A nanobody against a Micromonosporaceae carrier domain

The target, a carrier domain-containing protein from Micromonosporaceae (possibly a single domain of it): MDTSDTTDLRGRLADLVSEATGGEVAATDLLTGGSMVALGVDSLGLLRMVDAIESEYDVEVELNGPGRPLDTLDDLVALLTAAVPDDTR

The starting nanobody: EVQLVESGGGLVQAGGSLGLSCSASGLTIPNNIMGWYRQAPGKQREFVARILNEELTSYADTVKGRFTISRDNAKNTVYLQMNSLKPEDTAVYYCSSLTLLLIRYWGQGTLVTVSS

Folding the sequences together gives this model.
């Protein structure tokens, strides 16, 4: 996945999170940038979200680096773009 | 204190089989993503297998059909059954647990050597 276009990444991540909830949380709601837990993503949804993201992007999702909680869709975007800033394709 | 302890590594001939286990203490695993990763000398750590629950497992393409991840929540243990082993599978295998708080824990690793 080319990370040079974060708009496409953000949209794809919104779809992945929505699918992880079985559609209970709409991608359009996630795109507003609100807290995923506040929007209704439950524990199983979070686990399914992580499984989908790690499978698609080959990354390790975690909070135990220095920094911030993964609470919003934009936090996920920042995680993925920070992980691969020098890798093209 | 959280600990993940891998066991079952060793030397095995190509085409052989080996079962790894990872026992967790200091946390319970039913709500965690459990996984196996591996790192060969001079290479980056790579994903091998991941399990959310009995219906949701994922595998790296290089191990599909040969490796099986499973979990026994009552024993707080996750397993990796490795069949049809190849020399390219030689690596240190690490157990991983990702909690609902998105905190990831790693085991110390267990060495698997596949001889040709």
């Amino acid at each position: 996945m080319d990370t040079s276009d974060t708009t496409d990444l953000r949209g794809r991540l919104a779809d992945l999170v929505s699918e992880a909830t079985g559609g209970e949380v709409a991608a359009t709601d996630l795109l507003t940038g609100g807290s995923m837990v506040a929007l209704g993503v439950d524990s199983l949804g979070l686990l399914r979200m992580v499984d989908a993201i790690e499978s698609e992007y080959d990354v390790e999702v975690e909070l135990n680096g220095p920094g911030r909680p993964l609470d919003t869709l934009d936090d996920l975007v920042a995680l993925l773009t920070a992980a691969v800033p020098d890798d093209t394709r | 204190e959280v600990q993940l302890v891998e066991s079952g590594g060793g030397l095995v001939q190509a085409g052989g089989s080996l079962g790894l286990s990872c026992s967790a203490s200091g946390l319970t695993i039913p709500n965690n993503i459990m996984g196996w990763y591996r790192q060969a000398p001079g290479k980056q750590r790579e994903f091998v297998a991941r399990i959310l629950n009995e219906e949701l497992t994922s595998y790296a393409d290089t191990v599909k059909g040969r490796f099986t991840i499973s979990r026994d929540n009552a024993k707080n243990t996750v397993y990796l059954q490795m069949n049809s082993l190849k020399p390219e599978d030689t690596a240190v295998y690490y157990c991983s647990s990702l909690t609902l708080l998105l905190i990831r824990y790693w085991g110390q690793g267990t060495l698997v050597t596949v001889s040709s």

The site considered here comprised target residues S43, L44, L47, R48, V50, D51, E54 and S55, in helices, and the loop stretch E60, V61, E62, L63 and N64. Residues are numbered sequentially along each chain, so nanobody positions follow no antibody numbering scheme. All structures and changes in binding came from computer prediction, and none was measured at the bench.

Each trial mutated the template, meaning the best design so far, and was compared with it. The first template was the starting nanobody, which could not be placed on the target with confidence.

Trial 1. The binder received I33N in CDR1 and R104D in CDR3, trading a hydrocarbon side chain for an amide and reversing a charge. Neither original residue had reliable contacts. Predicted affinity fell, and the template was kept. The variant also lacked a dependable pose, so the loss could not be traced to a contact or to either mutation.

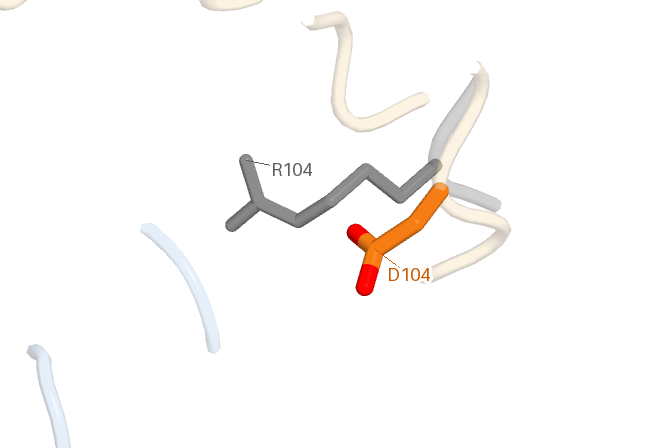
R104D in superimposed designs, with the old side chain gray and the new one orange; target residues, blue in these close-ups, are too distant to be drawn here. Dashes in these pictures mark polar contacts in a single prediction; the discussion ignores those that don't recur across predictions.

Trial 2. N32S shortened a polar side chain in the binder's CDR1 that had no known partner. Predicted affinity was essentially unchanged, and the mutation was not adopted. The binding mode remained uncertain, leaving no basis for preferring a hydroxyl to an amide.

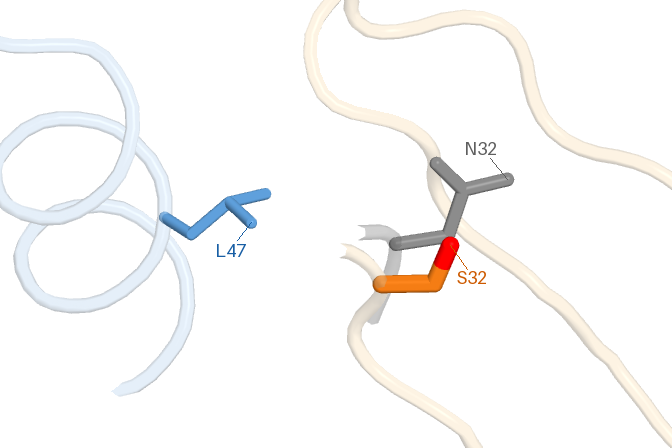
N32S, shown with target L47.

Trial 3. L102N replaced a CDR3 leucine, whose contacts were undefined, with a polar residue of similar size. The change was predicted to destabilize the complex and was dropped. Lost hydrophobic surface may have mattered, but there was no trustworthy pose in which to check this.

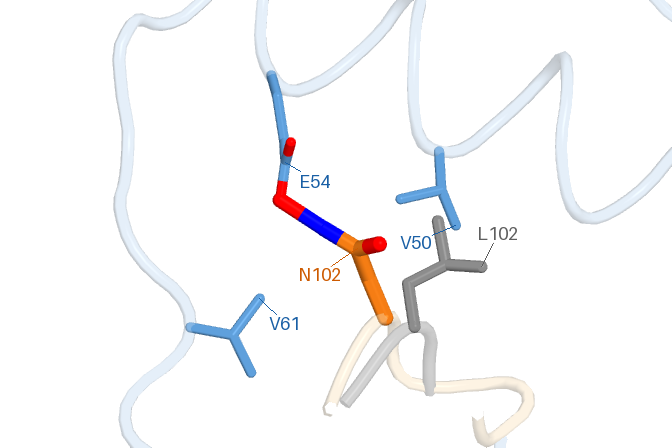
L102N in superimposed designs, with target V50, E54 and V61.

Trial 4. I33W put a large aromatic ring in place of the CDR1 isoleucine, which had no established contacts. The modelled interface deteriorated, and isoleucine stayed. The ring may have been too bulky, although the variant's placement was too doubtful to demonstrate a clash.

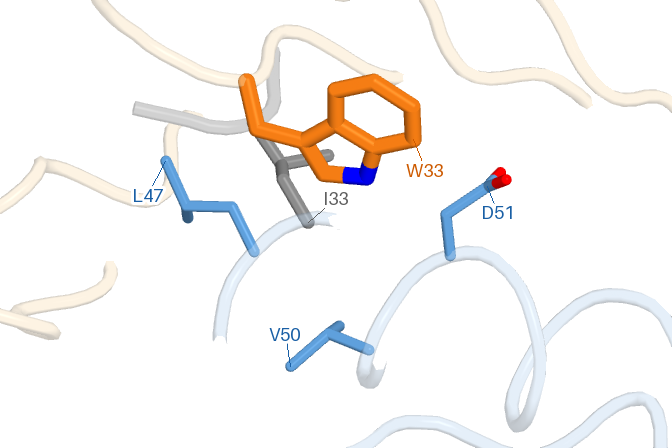
I33W, shown with target L47, V50 and D51.

Trial 5. L102M exchanged the CDR3 leucine, still without an assigned partner, for a flexible, unbranched side chain. Predicted affinity held about level, and the template stood. No convincing pose emerged. Taken with trial 3, the result suggested that this position tolerated another nonpolar residue better than a polar one, at least in the starting loop.

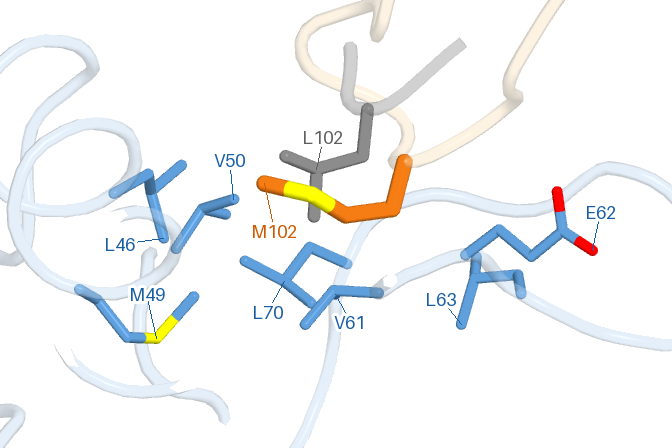
L102M, shown with target L46, M49, V50, V61, E62, L63 and L70.

Trial 6. L100Q, L101I and R104G were made together in CDR3, where none of the original residues could be matched to target contacts. Predicted affinity declined, and the set was discarded. The pose was again unresolved. This variant and that of trial 1 had both lost R104, but each carried other mutations, so neither established the arginine as the cause.

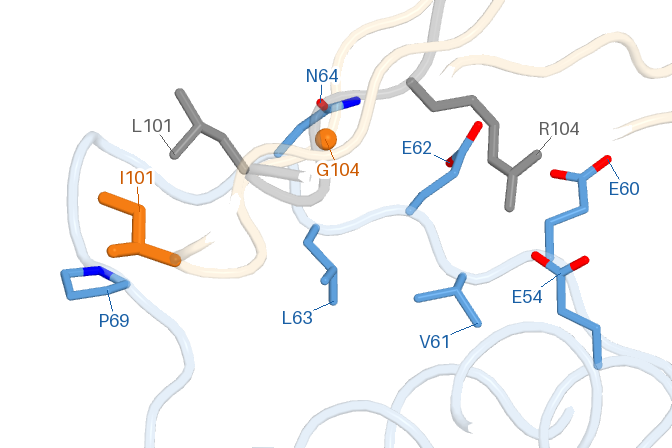
R104G and L101I, shown with target E54, E60, V61, E62, L63, N64 and P69.

Trial 7. L100P and I103P introduced two prolines into CDR3, replacing aliphatic residues with no defined contacts. The pair was predicted to stabilize the complex, and the variant became the template. A credible pose now appeared. Binder P100 packed against target S43 and L47 and formed a backbone hydrogen bond to N64, while P103 lightly brushed target E62 and N64. Because proline restricts backbone rotation, the pair may have held CDR3 in a shape that suited the site. Their separate shares in the gain were unknown.

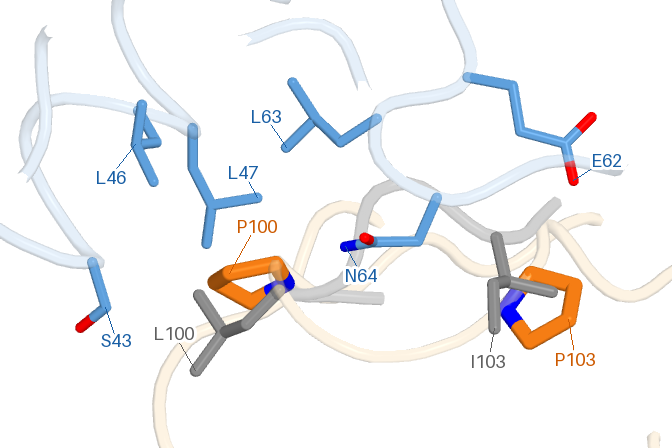
L100P and I103P, shown with target S43, L46, L47, E62, L63 and N64.

Trial 8. L52E placed a carboxylate in CDR2, where the binder's leucine had rested against target L44, L47 and R48. Predicted affinity fell sharply, and the mutation was rejected. The variant could no longer be positioned reliably. Burying a charge against two leucines would cost hydration without restoring the nonpolar fit, and any attraction to target R48 was apparently too little to compensate.

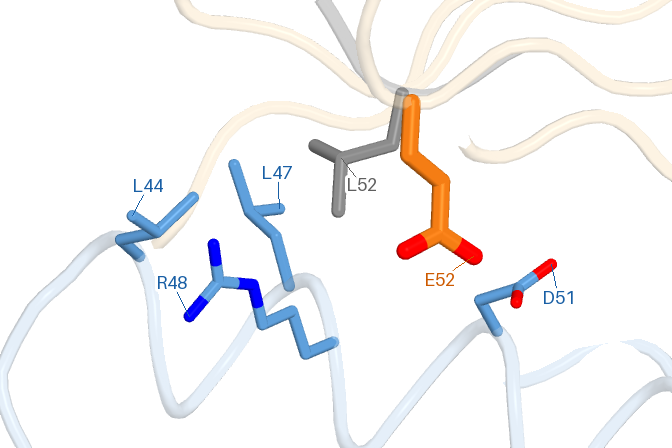
L52E in superimposed designs, with target L44, L47, R48 and D51.

Trial 9. L52E was combined with R104N. In the template, binder L52 lay on target L44, L47 and R48. Binder R104 formed a salt bridge with target E54, hydrogen bonded to the backbone of V61, and met E62 through packing and a hydrogen bond from its own backbone. The modelled interface deteriorated severely, and both mutations were dropped. No reliable pose remained. A short, neutral asparagine could not have reproduced the salt bridge, but L52E alone had already caused a large loss, so the cost of R104N could not be read from this trial.

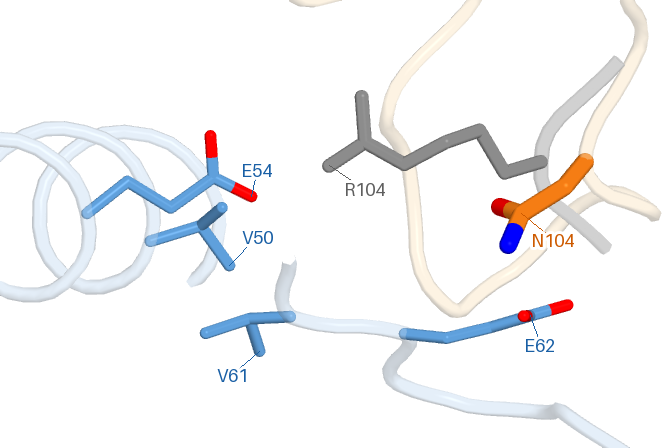
R104N in superimposed designs, with target V50, E54, V61 and E62.

Trial 10. L101N made a polar residue of a CDR3 leucine that only grazed target N64. Predicted affinity rose, and the mutation joined the template. The asparagine touched N64 just as lightly, so the contacts did not explain the gain. An amide may simply have suited a position with so little target surface to cover.

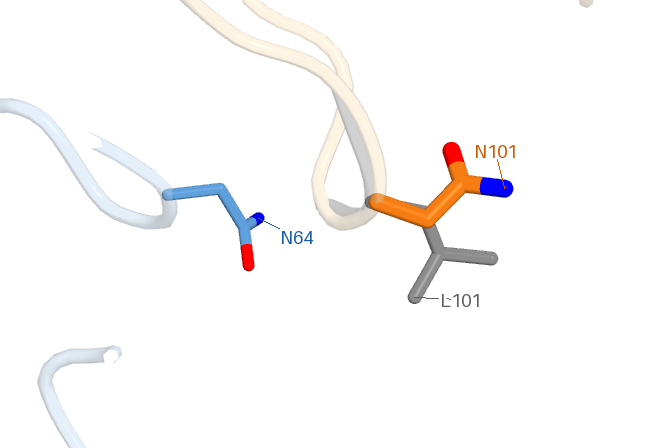
L101N, shown with target N64.

Trial 11. L98I moved the branch point of a CDR3 side chain that had packed against target V50. The modelled interface improved, and the isoleucine was carried forward. It made light contacts spread over target L47, V50, E54 and L63. Elsewhere, binder R104 gained packing against target E60, while binder R50 lost its packing against target D51. The new shape may have let the loop settle more favorably, though no single contact accounted for the result.

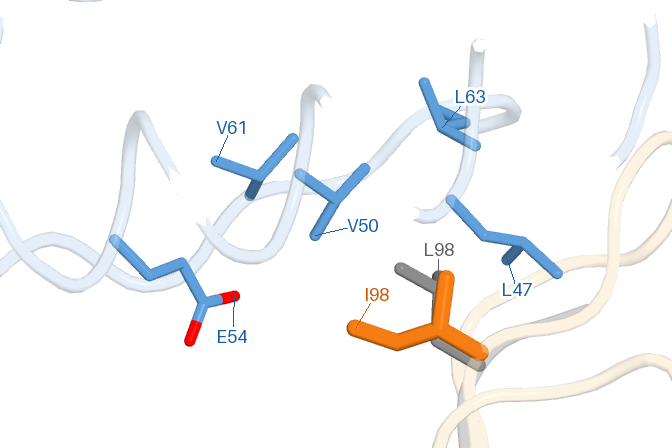
L98I, shown with target L47, V50, E54, V61 and L63.

Trial 12. I33L in CDR1 was combined with N53D and S58T in CDR2. Binder I33 had packed against target L47 and V50, N53 had no persistent partner, and S58 hydrogen bonded to target D51. Together the mutations were predicted to stabilize the complex, and all three entered the template. L33 kept the earlier packing and extended it to target D51, D53 came into slight contact with target R48, and T58 preserved the hydrogen bond. Binder R50 also regained its packing against D51. A closer fit around D51 and an acid near the target's arginine were both plausible contributions, but no mutation could be credited individually.

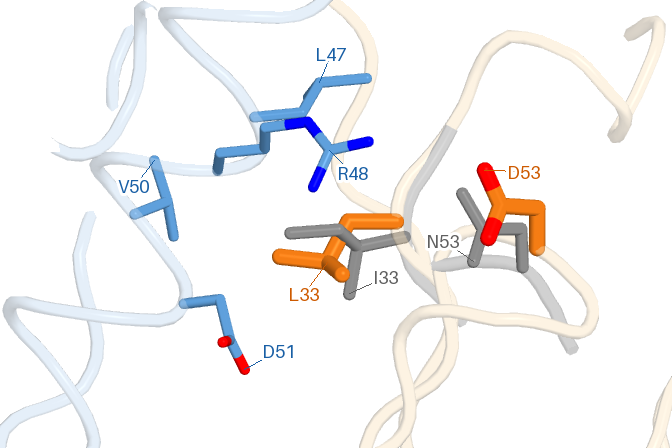
I33L and N53D, shown with target L47, R48, V50 and D51.

Trial 13. P103T removed a CDR3 proline that made only glancing contact with target E62 and N64. Predicted affinity dropped, so proline was retained. The threonine skimmed target L63, and the larger changes lay in neighboring binder residues. P100 lost its packing against target L47, and L102 and R104 lost their backbone hydrogen bonds to target N64 and E62, respectively. A new salt bridge between binder D53 and target R48 did not offset this. The proline had probably served to hold its neighbors in register.

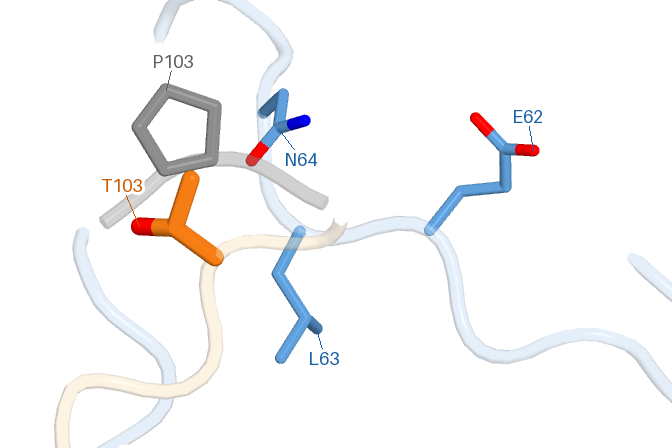
P103T, shown with target E62, L63 and N64.

Trial 14. N32E added a negative charge at a CDR1 position that lay just within reach of target L47. The modelled interface was neither better nor worse to any clear degree, and the template was unaltered. The glutamate made the same marginal contact. As with serine in trial 2, the indifference suggested a position peripheral to recognition.

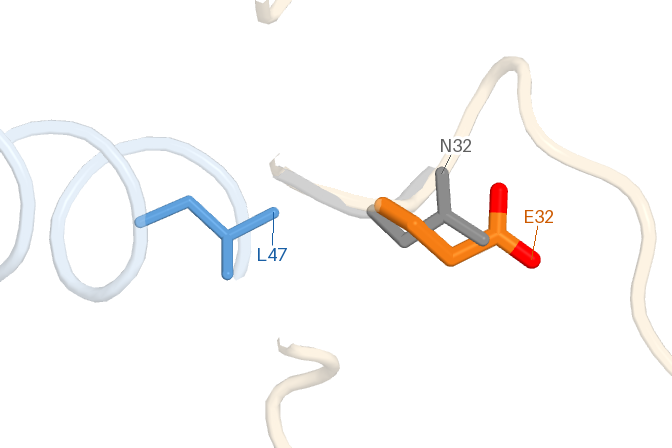
N32E, shown with target L47.

Trial 15. T58I replaced the CDR2 threonine that hydrogen bonded to target D51 with a nonpolar residue branched in the same way. The substitution was predicted to destabilize the complex and was set aside. Isoleucine made only faint contact with target D51 and S55, and the hydrogen bond was gone. Since serine and threonine had both formed that bond, the hydroxyl was probably the useful feature.

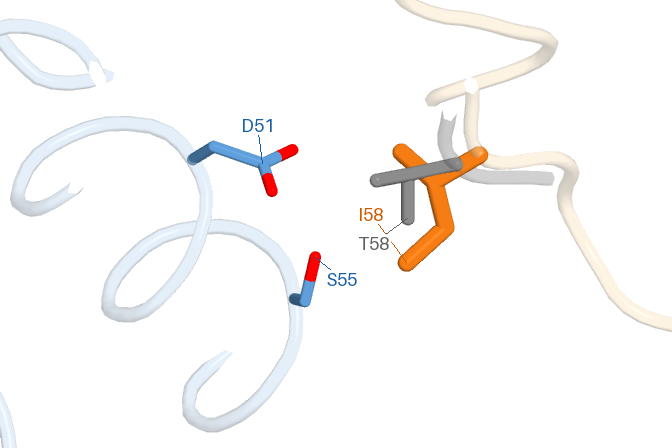
T58I, shown with target D51 and S55.

Trial 16. P103K put a long, positively charged side chain in place of the proline at the fringe of target E62 and N64. Predicted affinity fell, and the template stayed as it was. Lysine scarcely reached target N64 and formed no salt bridge with E62. Binder I98 lost packing against target V50, P100 lost packing against L47, and L102 lost its backbone hydrogen bond to N64. Binder D53 again paired with target R48 without rescuing the variant. That two unlike replacements disturbed the loop similarly supported a conformational role for P103.

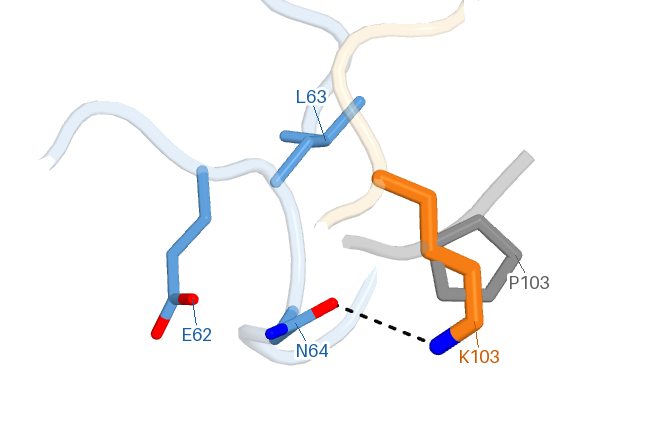
P103K, shown with target E62, L63 and N64.

The best design overall was the template from trial 12, which carried I33L, N53D, S58T, L98I, L100P, L101N and I103P. Its predicted binding was far better than that of the starting nanobody, and its interface was modelled with confidence.

Its sequence: EVQLVESGGGLVQAGGSLGLSCSASGLTIPNNLMGWYRQAPGKQREFVARILDEELTTYADTVKGRFTISRDNAKNTVYLQMNSLKPEDTAVYYCSSITPNLPRYWGQGTLVTVSS

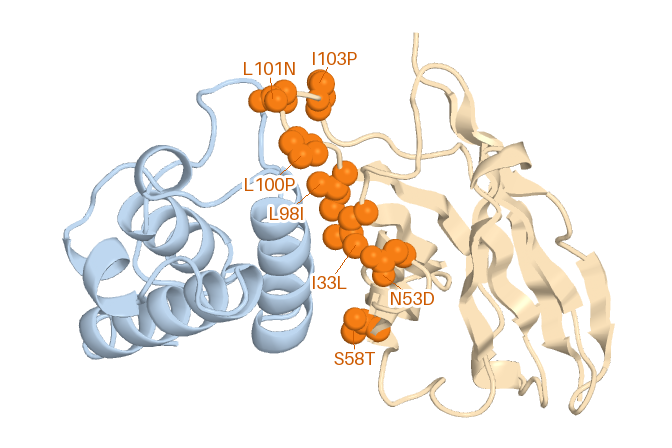
The final complex, with the target pale blue, the binder pale orange and the side chains that differ from the start as orange spheres.

The predictions favored a binder that covered the target's exposed helical patch with moderately sized nonpolar side chains. Binder L52 lay on target L44 and L47, L33 on L47, V50 and D51, I98 on V50, and P100 on S43 and L47, while L56 packed against target R48.

The target's acidic residues were met by positive charges and hydrogen bond donors. Binder R50 formed salt bridges with target D51 and E54 and hydrogen bonded to S55, R104 paired with E54, and the hydroxyl of T58 engaged D51. From the framework, Y37 hydrogen bonded to target E54, and R45 and W106 met E60 by a salt bridge and by packing. Of these polar contacts, only that of T58 was tested by a single mutation.

Along the target's loop, the predictions favored proline at binder position 103, which appeared to align the backbones of L102 and R104 with target N64 and E62. They also preferred asparagine to leucine at 101 and were indifferent among the polar residues tried at 32. They disfavored an acid at 52 most strongly, and also losing the hydroxyl at 58 or the proline at 103. With less certainty, because the starting pose was unresolved, they argued against tryptophan at 33 and asparagine at 102.